The surface this binder covers takes in the face of a helix, the edge of a β-strand and the C-terminal tail of a DUF2116 family Zn-ribbon domain-containing protein from Pedobacter. Every structure and binding outcome here is computed, not measured.

The target sequence: MNTNQYHLISDNCAFCNKPLHGRSDQRFCNDTCRNTYNRNIRKAERVPPHQNSKQIFEILKKNYEILKKNSHPGVIVDHNRHQHYAIDDFYATGINTKFITSIHIDEAGDSWNCVFDRGYYMDFEQVIVKDFPEQTDIF

The starting minibinder, 63 residues long: DDEEFERALDAAEELLEENDAPALIVFPKKPDGEAYIAYRDDDGVHLEDATEFLKEFREFLKQ

Predicted starting complex, target first:
Amino acid sequence: MNTNQYHLISDNCAFCNKPLHGRSDQRFCNDTCRNTYNRNIRKAERVPPHQNSKQIFEILKKNYEILKKNSHPGVIVDHNRHQHYAIDDFYATGINTKFITSIHIDEAGDSWNCVFDRGYYMDFEQVIVKDFPEQTDIF
Amino acid sequence: DDEEFERALDAAEELLEENDAPALIVFPKKPDGEAYIAYRDDDGVHLEDATEFLKEFREFLKQ
Repeated sequence: MNTNQYHLISDNCAFCNKPLHGRSDQRFCNDTCRNTYNRNIRKAERVPPHQNSKQIFEILKKNYEILKKNSHPGVIVDHNRHQHYAIDDFYATGINTKFITSIHIDEAGDSWNCVFDRGYYMDFEQVIVKDFPEQTDIF
Repeated sequence: DDEEFERALDAAEELLEENDAPALIVFPKKPDGEAYIAYRDDDGVHLEDATEFLKEFREFLKQ
């Protein structure tokens, strides 16, 4: 937690004000109350869009264009039209893997790094790129 | 729903820390919901309003 607001020690939940019956350092009755409180604090501490926001947007846009392109050197397209890369070939596309818009955890527990409605999975051997159409429901 | 959104926020904060990632945009599932950008600097992980950012990104995706 990196907010600059501290809730003083209290016998009641910091969000819903119901009595607490847990540890002496407990501030919330459940995860929902804690998460809602923290979200509201973050909204109240919101600043105007940072100068870095424009740079971040441009990086994400470039990443998305890279993930959409189906002609990068070394790409192999399978029968489901998913793209496969060797690790080095994927990095050679110029993708910046530190900038993504969302993370999808599939049924196997694997993390997919998504830039809008395209995502990639990376392990020690390969990268797989595919569409995540449900991500467009939030755009 | 709100629990799904909050879980996504918690996961995004963990992944930003775990992966040394500078930014992640977090969207609610609802079309008119607020959007946030989570990013990390020397002071830790921050969450900013990204609603304007989302509008620009939506226009980019339509081309």

Each mutant is made from the baseline, the best design so far, and compared with it. Residues belong to the binder unless identified as the target's.

The starting design has no reliable placement on the target, and so no contacts to go by. Which direction does predicted binding move with P22->N + L24->V + I25->V + F27->P, in and around the first strand? Upward, and this mutant becomes the baseline. N22 and V25 form backbone hydrogen bonds with target K98 and T101 and rest against target F99 and F139, respectively, while V24 and P27 only graze the surface. Strand pairing probably anchors the binder, though no single substitution can take the credit.

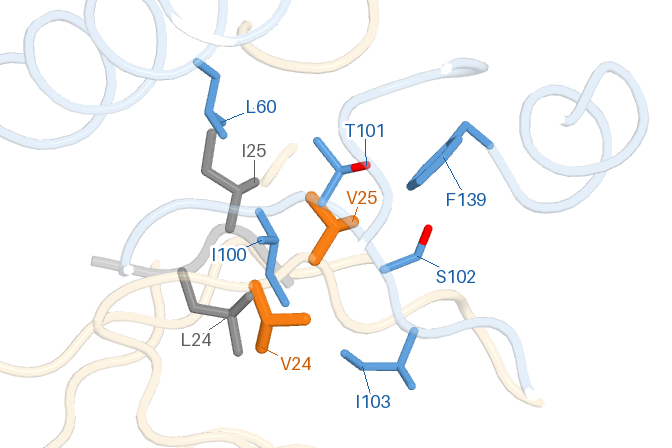
I25->V and L24->V near target I100, T101, S102 and F139, with old side chains gray, new ones orange and target residues blue. Each close-up shows one of several predicted models, with close polar atoms joined by dashes; the text goes by what most predictions agree on, which may be fewer bonds.

L61, in the second helix, lightly brushes target Y64, F116, D117 and T136. How does the L61->A mutant stack up against the baseline on modelled binding? Ahead of it, so A61 is kept. Alanine settles against target Y64 and F116, and binder F57 gains contact with the target's own F57, although some contacts elsewhere lapse. A smaller side chain may let the helix seat more closely.

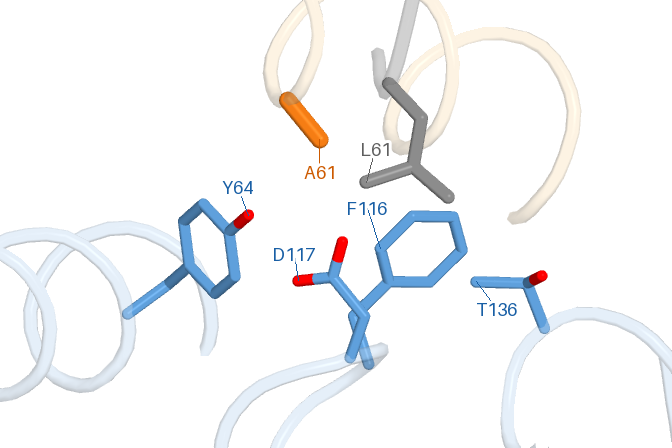
L61->A beside target Y64, F116, D117 and T136.

Next door, F60 lies against K61, Y64 and E65 of the target helix. If you try F60->A, what outcome for binding do you anticipate? A large predicted decline. A60 only skims target Y64, and new contacts from I37 to target F57 and L60 do not compensate. A methyl group presumably cannot cover the surface that the ring does.

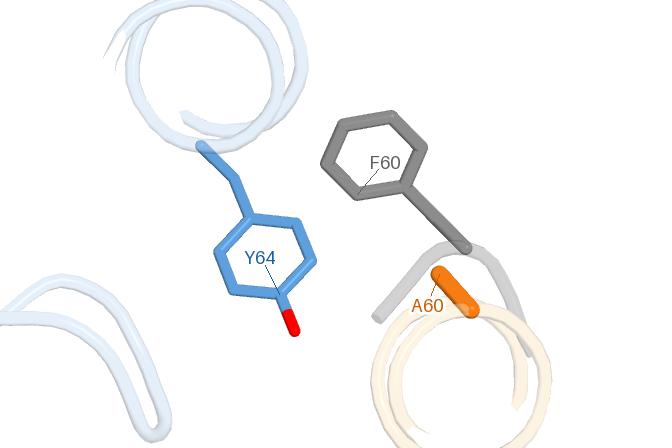
F60->A near target Y64, with the old binder laid onto the new pose.

Loop residue P28 just reaches target I138, while F57 in the second helix nestles among target F57, L60, K61, Y64 and F116. Which way does computed binding move with P28->V + F57->I? Sharply downward. The binder shifts, V28 has no lasting contact, and I57 retains only target F116. Losing the ring from a largely hydrophobic patch is a plausible cause, but removing the proline could also matter.

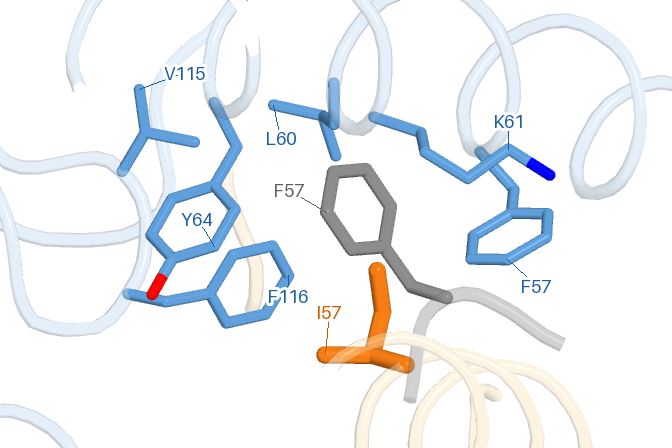
F57->I amid target F57, L60, K61, Y64 and F116.

In the first helix, F5 leans on target R42 and R46. Where does F5->M stand against the baseline on predicted binding? Far behind it. M5 finds no stable partner on the target. An aromatic face can lie along arginine side chains, and flexible methionine seems a poor replacement.

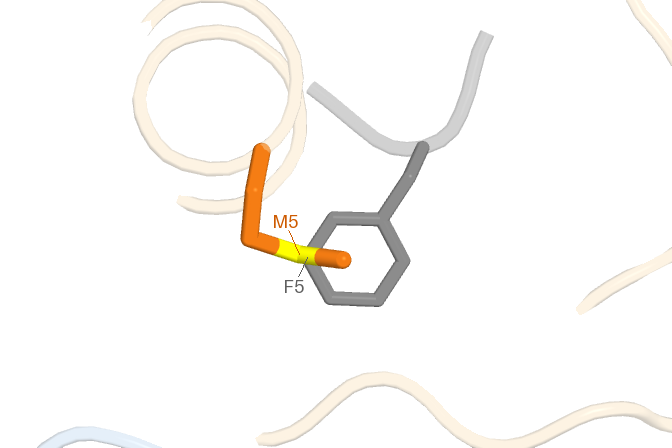
F5->M, with the old binder overlaid on the new pose and no target residue near enough to draw.

What would you anticipate from P28->F alone, replacing the loop proline that grazes target I138? A steep decline in modelled binding. F28 makes no steady contact, although K29 now touches target F139 and hydrogen-bonds to its backbone. The contacts do not explain the drop; proline's rigidity may help shape this loop.

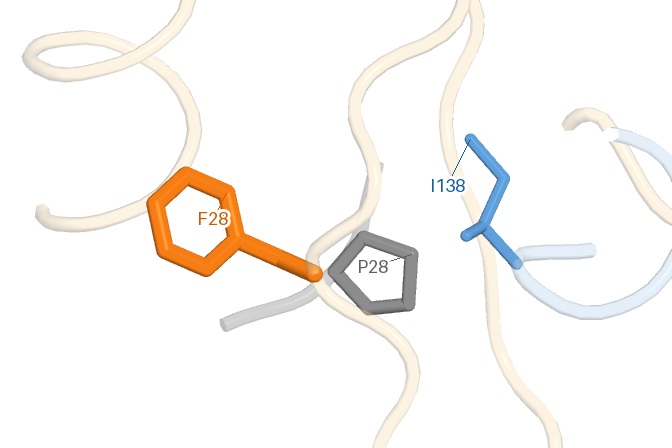
P28->F next to target I138.

E6, on the first helix, rests against target R39. In which direction does E6->D take predicted binding? Nowhere; it stays about flat, and the baseline stands. D6 still meets target R39 and forms a salt bridge with target K43, so either acid appears to suit this basic patch. D2 loses its contact with target K43, as in the preceding four mutants, which suggests that this loss does not account for their declines.

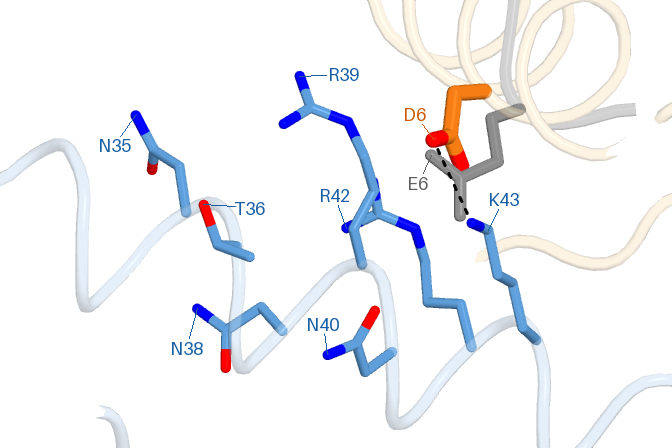
E6->D facing target R39, R42, K43 and their neighbours.

In the first helix, R7 and D10 have no regular target partners and N19 meets target I103; in the second, E56 meets target F57. How does R7->K + D10->L + N19->D + E56->M compare with the baseline on computed binding? It falls far behind. The binder can no longer be placed reliably, so there are no new contacts to interpret and no way to single out a culprit.

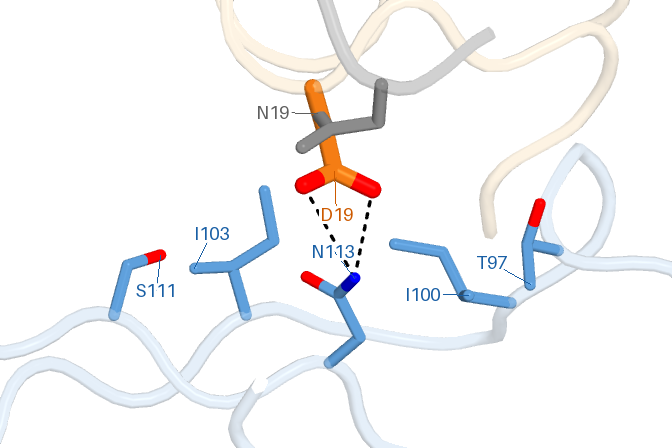
N19->D with target T97, I100, I103, S111 and N113.

A21, in the loop before the first strand, makes glancing contact with target K98. If you try A21->L, what do you expect? A large improvement in predicted binding, and L21 joins the baseline. Leucine lies against target K98 and I100. Elsewhere, E6 gains a salt bridge with target R39, and R58 loses its hydrogen bond to the backbone of target F139. The longer side chain probably helps by burying nonpolar surface beside the paired strands.

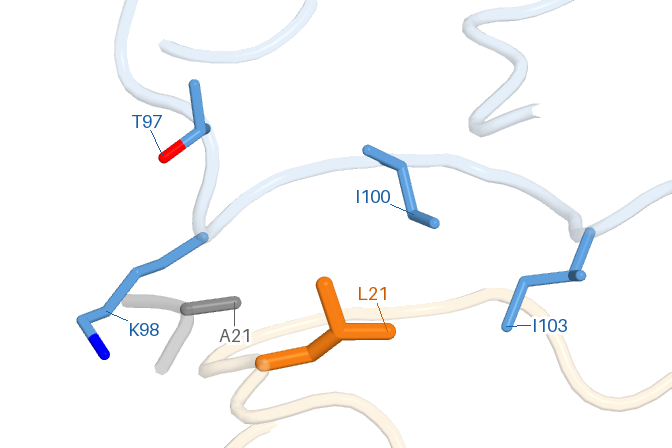
A21->L beside target T97, K98, I100 and I103.

L54, in the second helix, sits against F139 at the target's C-terminus. Which direction does modelled binding move with L54->F? Steeply downward. F54 still meets target F139, but the binder shifts, and P28 loses that residue while R58 regains its hydrogen bond to it. The rigid ring may be too bulky for the existing fit.

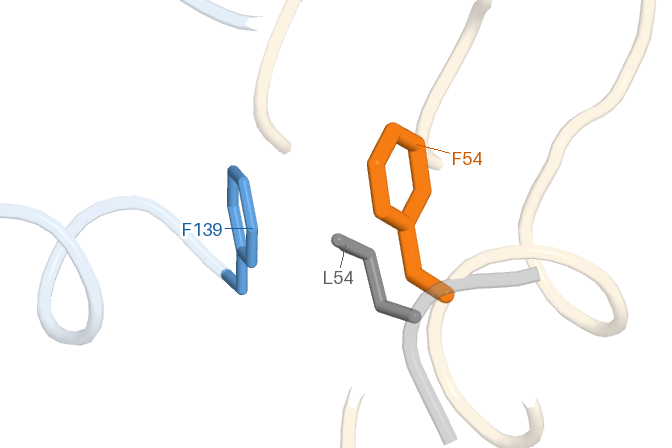
L54->F alongside target F139.

How does L54->V, a smaller replacement for the same leucine against target F139, stack up on predicted binding? Behind the baseline, though less severely. V54 keeps the contact, with the same changes at P28 and R58. Since both larger and smaller hydrophobic residues fare worse, shape and reach probably count here.

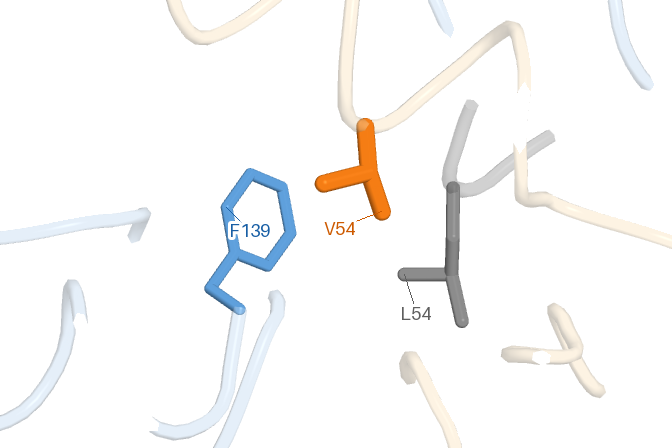
L54->V alongside target F139.

E14, in the first helix, has no steady contact, while F53, in the second, presses on target F57 and L60. What outcome do you anticipate for E14->R + F53->L? An improvement in computed binding, and both are carried forward. R14 likewise has no partner, but L53 lies against target S53, K54 and F57. The binder repositions, bringing I37 and A50 onto target F57 and P27 onto target F139, while giving up contacts from E6, P28 and E56. The smaller leucine may permit this seating, although its effect is not separated from the charge reversal.

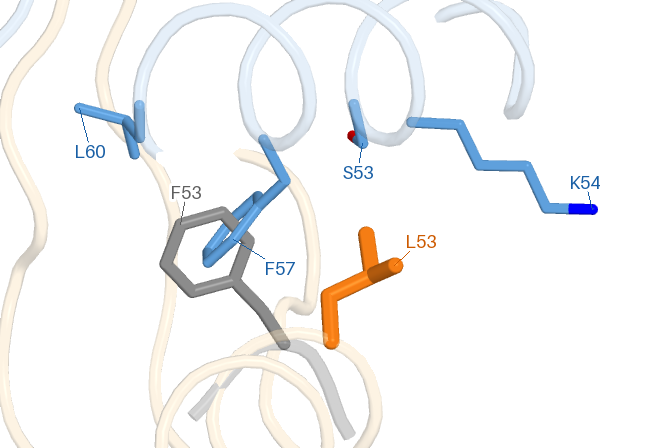
F53->L among target S53, K54, F57 and L60.

A23, in the first strand, makes backbone hydrogen bonds with target K98 and I100, and loop residue D43 brushes target E45. F57 and F60 together cover target F57, L60, K61, Y64, E65 and F116. Which way does predicted binding go with A23->S + D43->N + F57->T + F60->Y? Far downward. S23 loses the bond to target I100, and N43 has no lasting contact. T57 gives up target L60 and Y64, while Y60 hydrogen-bonds to target E65 but also leaves target Y64. Poorer hydrophobic coverage and weaker strand pairing may both contribute.

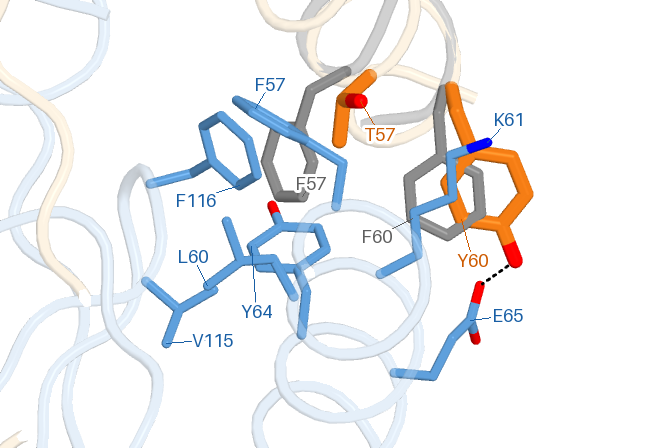
F57->T and F60->Y with target F57, L60, K61, Y64, E65 and F116.

D2, in the first helix, now has no regular partner. In the loops, L21 rests on target K98 and I100 and D41 skims target N52, while E48 in the third strand hydrogen-bonds to target S53. How does D2->Y + L21->Y + D41->N + E48->I measure up on modelled binding? Far behind the baseline. Y21 adds contact with target I103 and a hydrogen bond to target N113, I48 lies against target P49, N52 and S53, and neither Y2 nor N41 engages. The binder shifts, parting N19 from target I103 and L53 from target K54. These mixed gains and losses do not clearly explain the result.

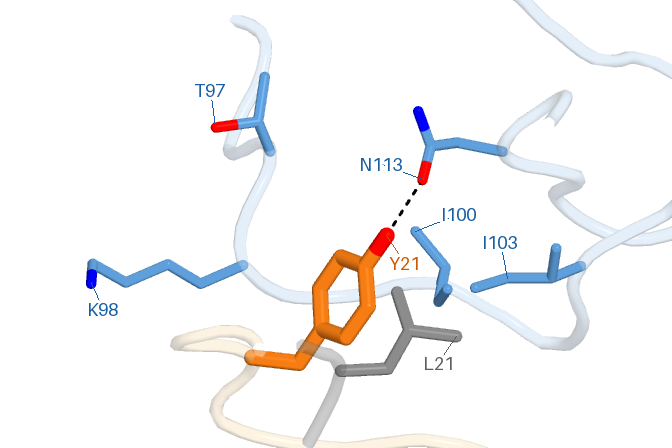
L21->Y near target K98, I100, I103 and N113.

V24, in the first strand, grazes target I100, T101 and S102, and L53 meets target S53, K54 and F57. If you restore the starting residues with V24->L + L53->F, what do you anticipate? A predicted decline. L24 rests on target I100 and F53 returns to target F57 and L60, but the binder moves and the contacts gained earlier by P27, I37 and A50 vanish. This reversal supports a role for L53 in seating the binder, though again it does not change alone.

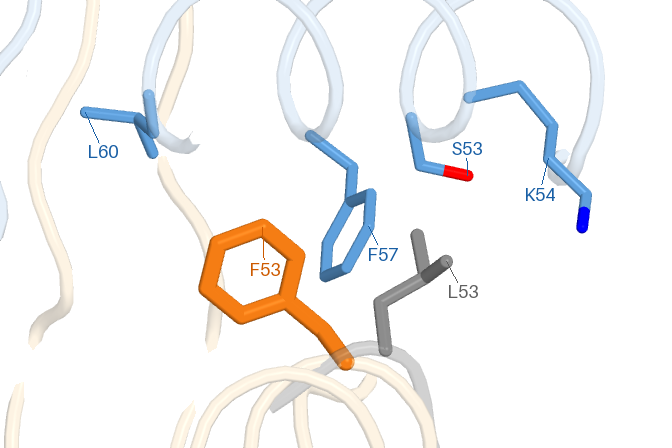
L53->F among target S53, K54, F57 and L60.

E48 hydrogen-bonds to target S53, and L54 now touches both target F57 and F139. Which direction does computed binding move with E48->R + L54->M? Essentially nowhere, so the baseline is retained. The binder shifts, R48 only brushes target S53, and M54 keeps leucine's partners while adding target F116. Flexible methionine may adapt where phenylalanine and valine do not, or a gain at one position may offset a loss at the other.

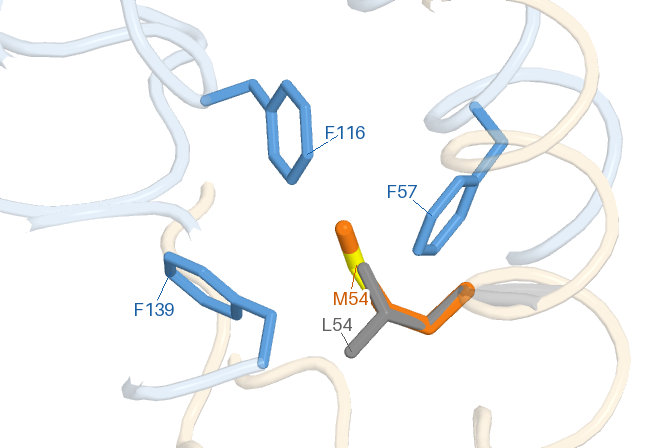
L54->M with target F57, F116 and F139, the old binder superimposed on the new pose.

A61, in the second helix, sits against target Y64 and F116. How does A61->D stack up against the baseline on predicted binding? Far behind it. D61 hydrogen-bonds to target Y64 but brings its negative charge close to target D117; the binder shifts, and F60 loses target K61. Repulsion, with the cost of placing a carboxylate against aromatic rings, probably outweighs the new bond.

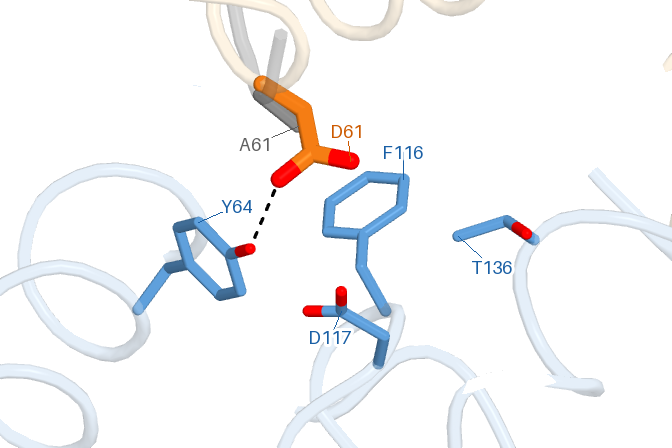
A61->D beside target Y64, F116, D117 and T136.

The best design overall carries E14->R + A21->L + P22->N + L24->V + I25->V + F27->P + F53->L + L61->A. It has a confidently modelled interface and is predicted to bind far better than the start.

Its sequence: DDEEFERALDAAERLLEENDLNAVVVPPKKPDGEAYIAYRDDDGVHLEDATELLKEFREFAKQ

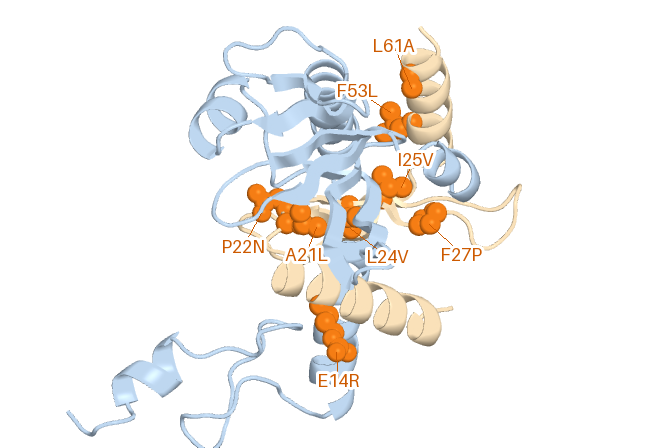
The whole final complex, with the target pale blue, the binder pale orange and side chains that differ from the start shown as orange spheres.

The predictions favor a binder that pairs with the target's strand edge while covering its helix with hydrophobic side chains. N22, A23 and V25 supply backbone hydrogen bonds to target K98, I100 and T101. Beside them, leucine at position 21 does much better than alanine, and D20 forms a salt bridge with target K98. Along the target helix, the preferred arrangement has phenylalanines at binder positions 57 and 60, leucine at 53, and a small, uncharged alanine at 61 against target Y64 and F116. I37 and A50 extend that coverage, with Y39 and E48 hydrogen-bonding to target N52 and S53. At the target's tail, V25, P27, L54 and R58 gather around target F139, and position 54 suits leucine or possibly methionine.

The predictions argue against stripping the rings from F5 or F60, and probably F57, against phenylalanine or valine at 54, and against an acid at 61 near target D117. They also favor keeping P28, even though it makes little contact itself.